Target, a flavodoxin family protein from an unclassified Vibrio: MAKKLVIINGSYRNKKTCDSVGKHVKTQVVLDEKDVHVHEIVLRKLNIKYCTNCKVCMHKKNNFVSSCPIFDDMRYVIDIIESADALILISPTIGGSATAVFKTFLERLAFYHYWPQGDKAPKLLAKRPIEKSLCIATSAAPSILSVFFDTHRQLSRAAKVLGCRKIRKVTIGSCYDDRKAGIAVIDRRLCSAINWLLT

Starting nanobody: EVQLVESGGGLVQAGGSLRLFCAASGFTIDFNWMAWLRQAPGKRREWVALIYLKGNAWYADSVKDRFTISRDNAKNTVSLQMNSLKPEDTAIYFCARVEPREPDLWGQGTQVTVSS

Co-folded model of the target and the binder:
Amino acid sequence: MAKKLVIINGSYRNKKTCDSVGKHVKTQVVLDEKDVHVHEIVLRKLNIKYCTNCKVCMHKKNNFVSSCPIFDDMRYVIDIIESADALILISPTIGGSATAVFKTFLERLAFYHYWPQGDKAPKLLAKRPIEKSLCIATSAAPSILSVFFDTHRQLSRAAKVLGCRKIRKVTIGSCYDDRKAGIAVIDRRLCSAINWLLT
Amino acid sequence: EVQLVESGGGLVQAGGSLRLFCAASGFTIDFNWMAWLRQAPGKRREWVALIYLKGNAWYADSVKDRFTISRDNAKNTVSLQMNSLKPEDTAIYFCARVEPREPDLWGQGTQVTVSS
Repeated sequence: MAKKLVIINGSYRNKKTCDSVGKHVKTQVVLDEKDVHVHEIVLRKLNIKYCTNCKVCMHKKNNFVSSCPIFDDMRYVIDIIESADALILISPTIGGSATAVFKTFLERLAFYHYWPQGDKAPKLLAKRPIEKSLCIATSAAPSILSVFFDTHRQLSRAAKVLGCRKIRKVTIGSCYDDRKAGIAVIDRRLCSAINWLLT
Repeated sequence: EVQLVESGGGLVQAGGSLRLFCAASGFTIDFNWMAWLRQAPGKRREWVALIYLKGNAWYADSVKDRFTISRDNAKNTVSLQMNSLKPEDTAIYFCARVEPREPDLWGQGTQVTVSS
């Protein structure tokens, strides 16, 4: 059976750097003749409400998305993610961190935790692992400066909560000019990381 | 060229069985919720069954325990096994791709007629 690759795109703007990364991944899969089926979830196009911190989903020792009382597109998204063999998580860096839409998604992953009354902290429940994942942050600053931003902390946290075992990080820097967004910012490091992800 | 094509409809006596098939082309179904809907003469189109990626399913109360939806991602097909058919099951049956809350792609439909 073909491998299932799921891309979680946390960008705000259509047809900018993050969308170009998604297109590049699909093209690389085809050109490299990988037996991989690719699906892209564009979070900005979905109805995903904020977590209300009600903690209802964490009262029982289970990890079903239906434990969250909010009925919205998270149920569709989680069904897709849980069928994946590999993940790519993408966000631009906005104000030093991932987008609000990505952060909303991350907070809604609370249902993967168990936190009964009286315990000091929630415990992440075991789930089916996803062997490899790739976190991609875009930034106006040169990629070497990405160490000063929280974007990858947030991307990798989501990957860990989703059950990813091996997590690699790529920063696509120097995205300061919207007129130059797209293919010109994609480099060999990204191509190499995608190849690693799919082997 | 993205399409869904239904087959397997026909005329059957009450109490009989039919199996409908839906073949997808131009995309792979392994990332989609897939559904069967039906439309009887003079009625609105109604949901019959919905299948999730993990293979669990939802059924309308009127067909529960008589119909079984299944998916074969390797063959890129969805099927509907219809048992204990009743005249009120007479309808055009449509295969649909669901994204994320409503169908975004439909087949042409296949006629099922249940005679008494």

The site spans two surfaces of the target. Strand residues Lys4, His37 and His39 meet the binder's CDR1, while a helix carrying Asp73, Arg75, Tyr76, Asp79, Ile80 and Glu82 meets all three CDRs. Residues are numbered sequentially along each chain, not by an antibody scheme. Every structure and binding outcome here comes from computation, not measurement.

## Trial 1: Position 101

R101L replaces a CDR3 arginine that forms a salt bridge with the target's Asp73. Predicted binding is sharply reduced, and no reliable pose emerges. Leucine cannot pair charges, which this version of the loop may depend on.

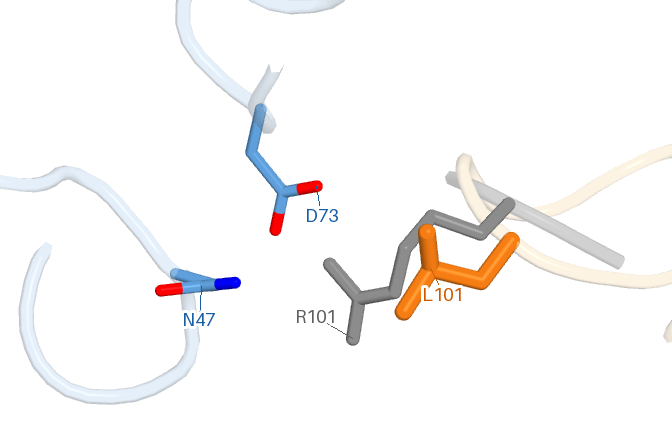
R101L overlaid near Asn47 and Asp73, with the old side chain gray, the new one orange and target residues blue. Each close-up shows one of several predicted models, with close polar atoms joined by dashes; the text follows the consensus of the predictions, so the two can differ.

## Trial 2: Positions 53 and 100

L53K alters a CDR2 leucine resting against the target's Asp79, Ile80 and Ser83; P100N alters a CDR3 proline against its Leu46, Asp73 and Tyr76. The pair badly underperforms in silico. Both edits make nonpolar contacts polar, and either could be responsible.

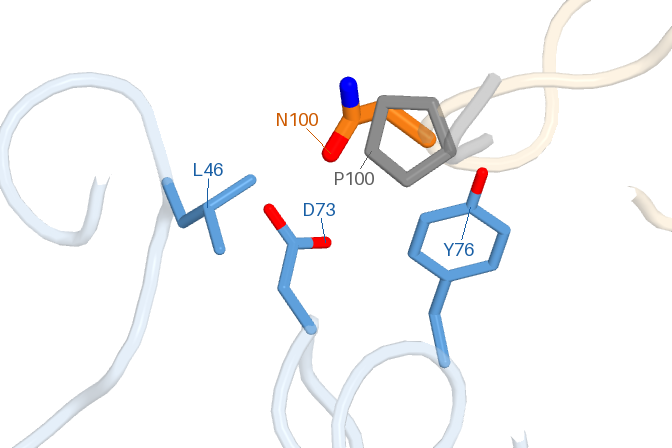
P100N overlaid near the target's Leu46, Asp73 and Tyr76.

## Trial 3: Position 32

N32R lengthens a CDR1 residue that only grazes the target's Tyr76. The variant is expected to be a much weaker binder. No dependable pose shows why, but a long cation may fit poorly here.

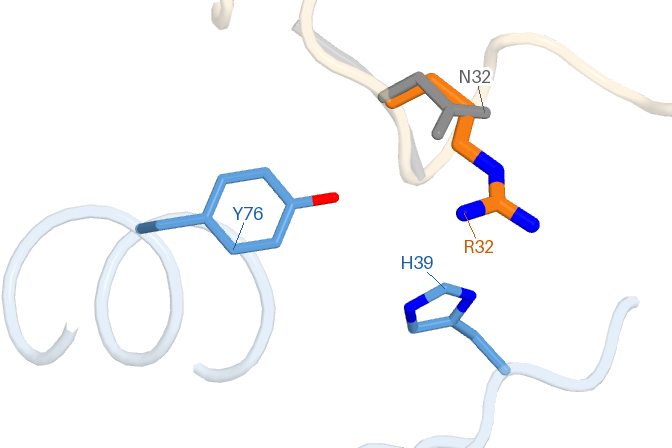
N32R overlaid near the target's His39 and Tyr76.

## Trial 4: Position 98

V98T adds a hydroxyl to a CDR3 residue that scarcely reaches the target's Tyr76. Predicted binding is reduced. So marginal a contact does not explain the loss.

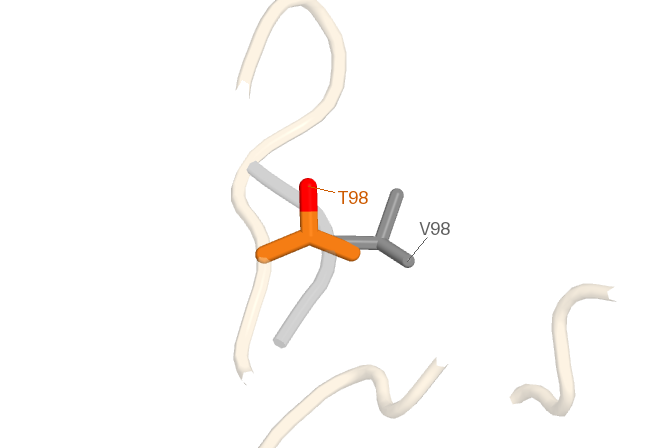
V98T, with no target residue close enough to draw.

## Trial 5: Position 100

P100L exchanges the proline lying against the target's Leu46, Asp73 and Tyr76 for leucine. It underperforms the starting design by a wide margin in silico, leaving the pose uncertain. Nonpolar bulk alone apparently cannot replace proline's compact ring.

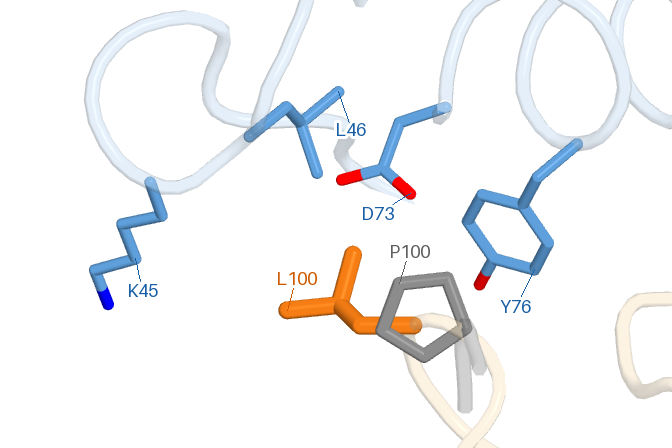
P100L near the target's Lys45, Leu46, Asp73 and Tyr76.

## Trial 6: Positions 52 and 100

Y52S shrinks a CDR2 residue that brushes the target's Asp79, and P100H replaces the same proline. Predicted binding is improved, and both edits carry forward.

Ser52 remains peripheral. His100 lies against the target's Ile41, Val42, Lys45 and Leu46, hydrogen-bonds to the backbone of Glu40 and Val42, and uses its own backbone to bond to Tyr76. In CDR1, Asp30 gains a salt bridge with the target's Lys4 and Phe31 a backbone hydrogen bond to its His39, though bonds from Asp30 and Glu99 are lost. A flat ring that both packs and hydrogen-bonds plausibly suits this strand edge, but neither edit is tested alone.

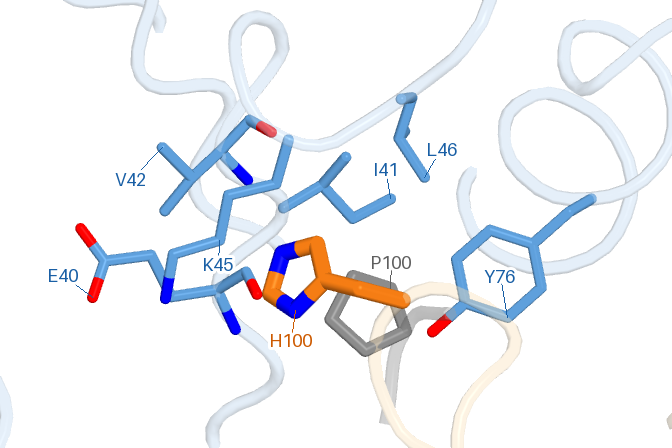
P100H overlaid near the target's Glu40, Ile41, Val42, Lys45, Leu46 and Tyr76.

## Trial 7: Positions 30, 33, 58 and 100

D30W removes the charge paired with the target's Lys4, and W33H shrinks a ring that covers its Arg75 and Tyr76 and hydrogen-bonds to Asp79. W58M alters a faint contact with the target's Phe71, while H100M replaces the histidine at the strand edge. Predicted binding falls steeply. Methionine cannot supply histidine's side-chain bonds, though any of these edits might contribute.

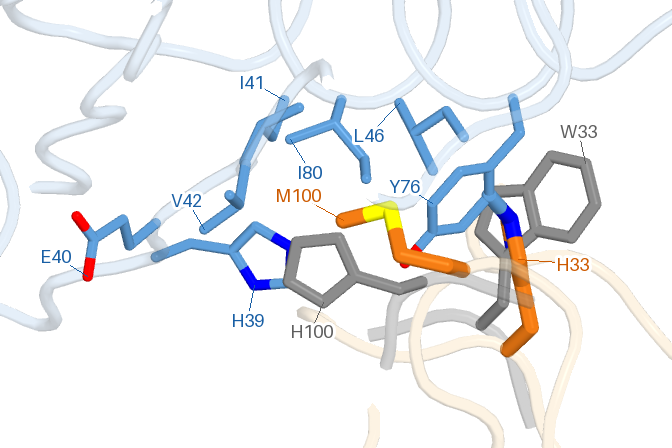
H100M and W33H near the target's Glu40, Val42, Leu46, Tyr76 and Ile80.

## Trial 8: Positions 30 and 33

D30T neutralizes the partner of the target's Lys4, and W33Y changes the ring spanning its Arg75, Tyr76 and Asp79. A much weaker binder is expected. Tyrosine may not reproduce the indole's breadth and bonding geometry, but the lost charge could also matter.

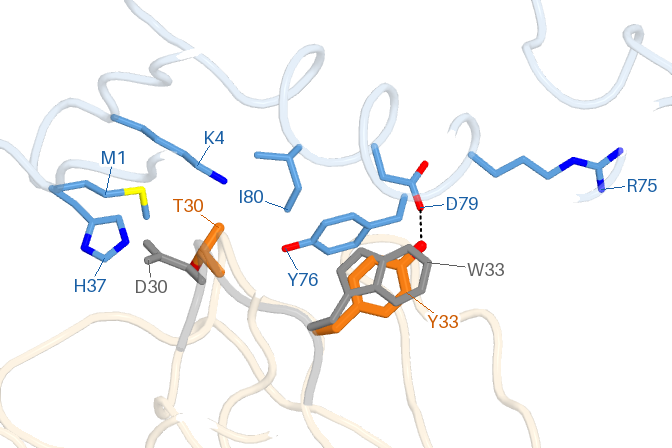
W33Y and D30T near the target's Lys4, Arg75, Tyr76 and Asp79.

## Trial 9: Positions 28, 52, 56 and 100

T28D replaces a threonine hydrogen-bonded to the target's His37. S52F enlarges the serine near its Asp79, N56D alters a residue with no lasting contact, and H100P restores proline at the strand edge. The variant underperforms the best design so far in silico.

Asp28 touches the target's His37 without the hydrogen bond. Pro100 reaches only its Asp73 and Tyr76, and CDR1 loses the links gained in trial 6. This supports a role for His100 without isolating it.

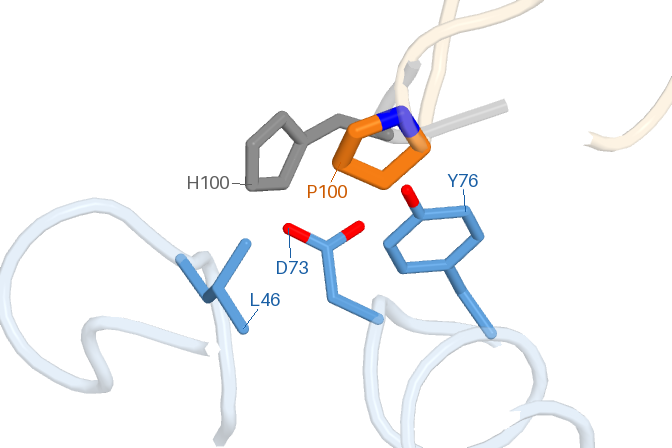
H100P overlaid near the target's Leu46, Asp73 and Tyr76.

## Trial 10: Position 98

V98E puts a charge on the valine position that skims the target's Tyr76. This variant is expected to be a stronger binder and becomes the best design so far. Glu98 hardly touches the target either, although the binder's Lys54 now packs against the target's Glu82. The benefit may be indirect, perhaps through loop shape.

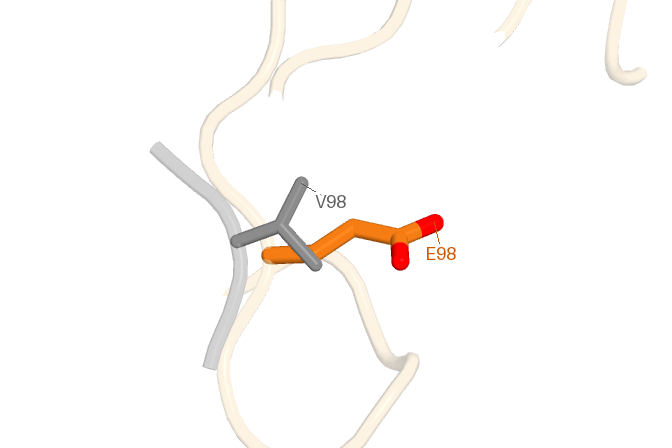
V98E, with no target residue near enough to show.

## Trial 11: Positions 31 and 54

F31Y adds a hydroxyl to the ring lying on the target's Lys4, Val6, His37, Val38 and His39. K54R replaces the lysine paired with its Glu82. Predicted binding is greatly reduced. Both edits are conservative, suggesting that at least one position has little room for extra bulk.

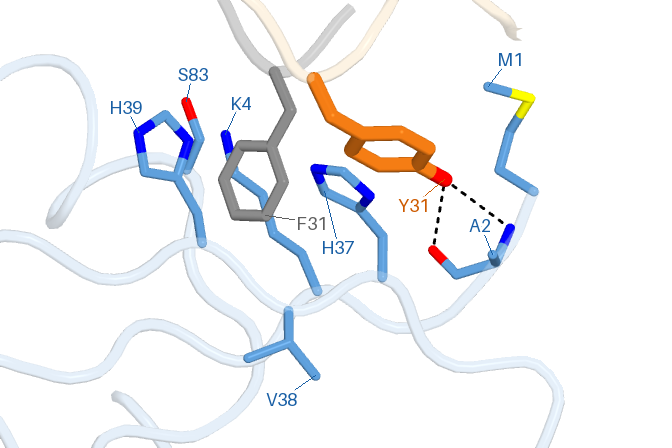
F31Y near the target's Lys4, His37, Val38 and His39.

## Trial 12: Positions 98 and 101

E98L removes the charge at the fringe of the target's Tyr76, and R101D reverses the charge facing its Asp73. In silico, the pair underperforms severely. Repulsion between the aspartates is a plausible cause, compounded by losing the favorable Glu98.

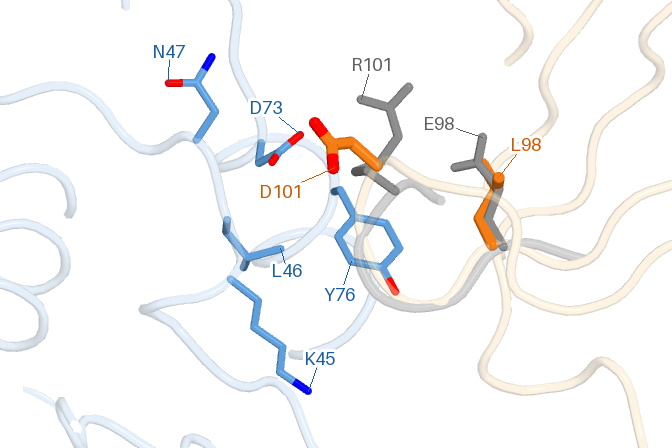
R101D and E98L near the target's Leu46, Asp73 and Tyr76.

## Trial 13: Positions 28 and 30

T28Y enlarges a residue against the target's His37, and D30G deletes the side chain paired with its Lys4. The expected result is a far weaker binder. Crowding or a looser CDR1 could explain it, but no trustworthy pose distinguishes them.

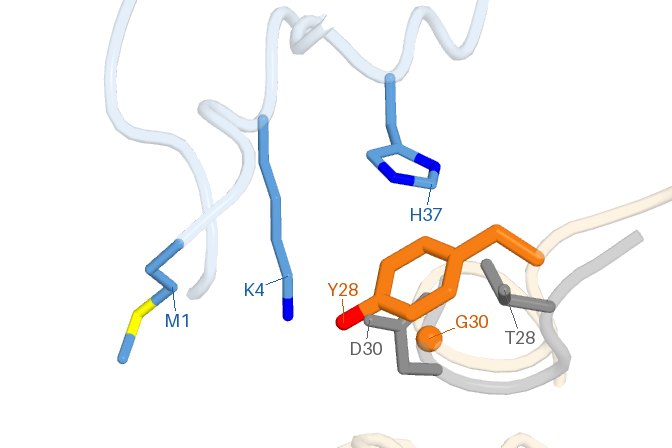
D30G and T28Y near the target's Met1, Lys4 and His37.

## Trial 14: Positions 30, 32, 99 and 101

D30I and R101L remove the salt bridges to the target's Lys4 and Asp73. N32Y and E99D alter residues that lightly touch its His39 and, for Glu99, Tyr76. Together they outperform the best design so far in silico, and all four are kept.

Ile30 now rests on the target's Met1, Tyr32 on His37, and Leu101 on Asp73 and Tyr76; Asp99 stays marginal. The binder's Trp58 gains contact with the target's Arg75, while Thr28 and Phe31 give up some packing. New packing seems to offset the lost charge pairs. R101L was costly alone in trial 1, so its effect apparently depends on its neighbors.

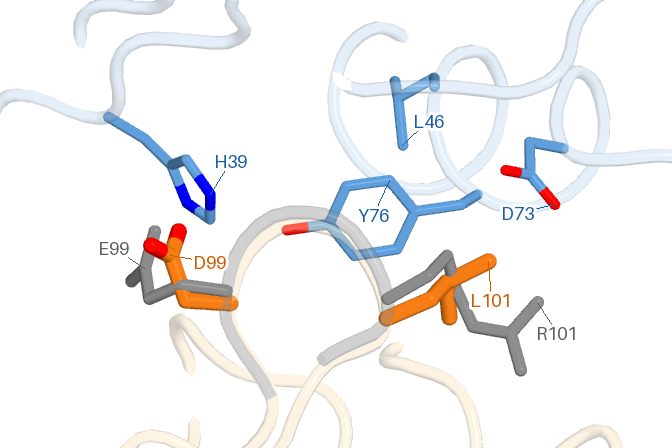
R101L and E99D near the target's His39, Leu46, Asp73 and Tyr76.

## Trial 15: Positions 31, 50, 99 and 101

F31L removes the ring on the target's Lys4 and His37, and L101G the side chain on its Asp73 and Tyr76. L50I and D99E alter slight contacts with its Arg75 and Tyr76, respectively. Predicted binding drops heavily, perhaps because packing thins at both ends of the site.

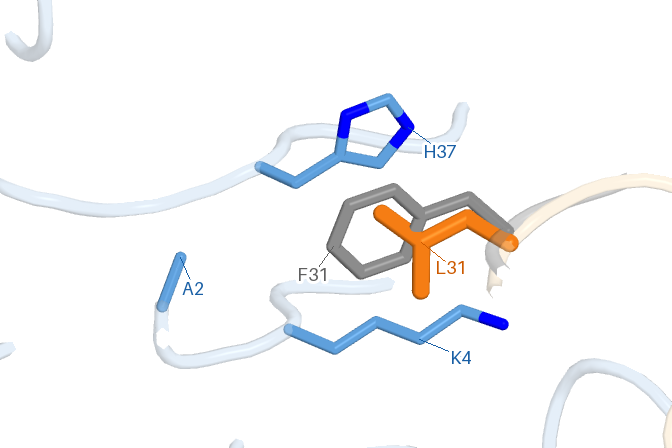
F31L overlaid near the target's Ala2, Lys4 and His37.

## Trial 16: Positions 31, 33, 52 and 53

F31T and W33I replace the rings on the target's strands and helix. S52N enlarges the serine near its Asp79, and L53Q makes the contact with Asp79 and Ile80 polar. This combination is expected to bind much more weakly. Losing both broad aromatic surfaces is a likely cause.

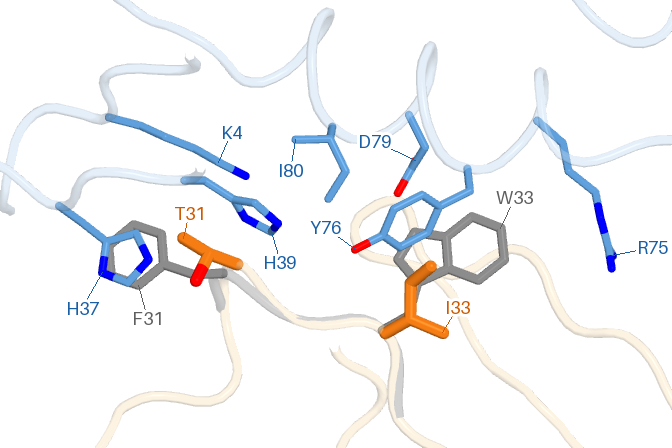
W33I and F31T overlaid near the target's Lys4, His37, Arg75, Tyr76 and Asp79.

## Trial 17: Positions 30, 31, 33 and 50

I30L reshapes the contact with the target's Met1, F31G strips the ring from its Lys4 and His37, W33E replaces the indole bonded to Asp79, and L50H alters a glancing contact with Arg75. The variant greatly underperforms in silico. Besides the lost rings, Glu33 may repel the target's Asp79.

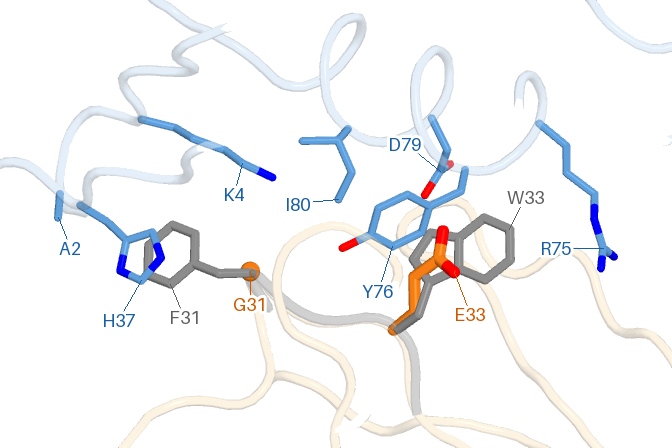
W33E and F31G overlaid near the target's Lys4, His37, Tyr76 and Asp79.

## Trial 18: Position 52

S52T adds a methyl group to the serine at the margin of the target's Asp79. Predicted binding is strongly reduced. The contacts offer no explanation; since the starting design accommodates tyrosine here, branching near the backbone may matter more than size.

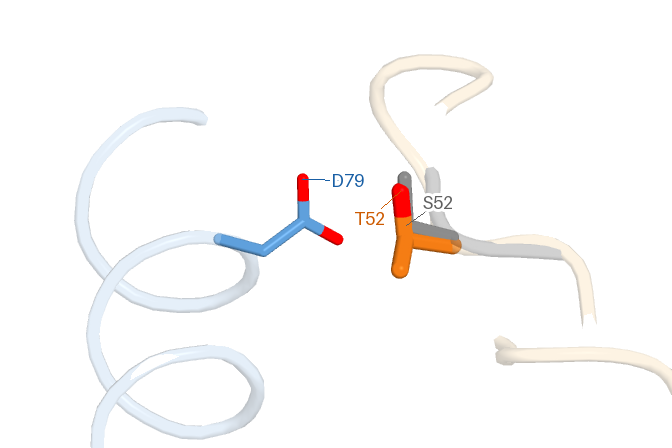
S52T overlaid near the target's Asp79.

## What the target wants

The overall best design comes from trial 14 and carries D30I, N32Y, Y52S, V98E, E99D, P100H and R101L. Its modelled interface is confident, and it is expected to be a much stronger binder than the start.

Final nanobody: EVQLVESGGGLVQAGGSLRLFCAASGFTIIFYWMAWLRQAPGKRREWVALISLKGNAWYADSVKDRFTISRDNAKNTVSLQMNSLKPEDTAIYFCAREDHLEPDLWGQGTQVTVSS

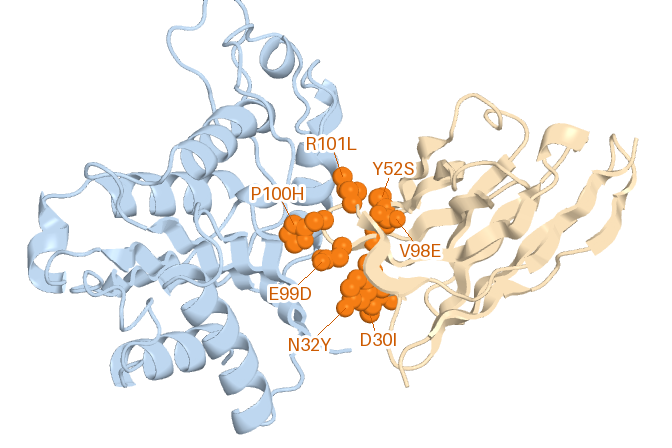
The final complex, with the target pale blue, the binder pale orange and side chains changed from the start as orange spheres.

The predictions favor broad packing secured by hydrogen bonds. On the target's strands, that means aromatic Phe31 and Tyr32 against His37, with nonpolar Ile30 on nearby Met1. On its helix, it means Trp33 across Arg75, Tyr76 and Asp79, Leu53 on Ile80, positive Lys54 at Glu82, and Trp58 over Arg75 and Phe71. In CDR3, they favor His100, which packs and bonds to the target's backbone at Val42, and Leu101 against its Tyr76. Most of these preferences rest on combined edits.

The predictions disfavor replacing the binder's Phe31 or Trp33, a flexible or aliphatic substitute at position 100, and aspartate or glycine at 101. Salt bridges to the target's Lys4 and Asp73 appear dispensable when packing compensates. Peripheral positions also count: glutamate is favored at 98 and serine at 52, while threonine at either reduces predicted binding.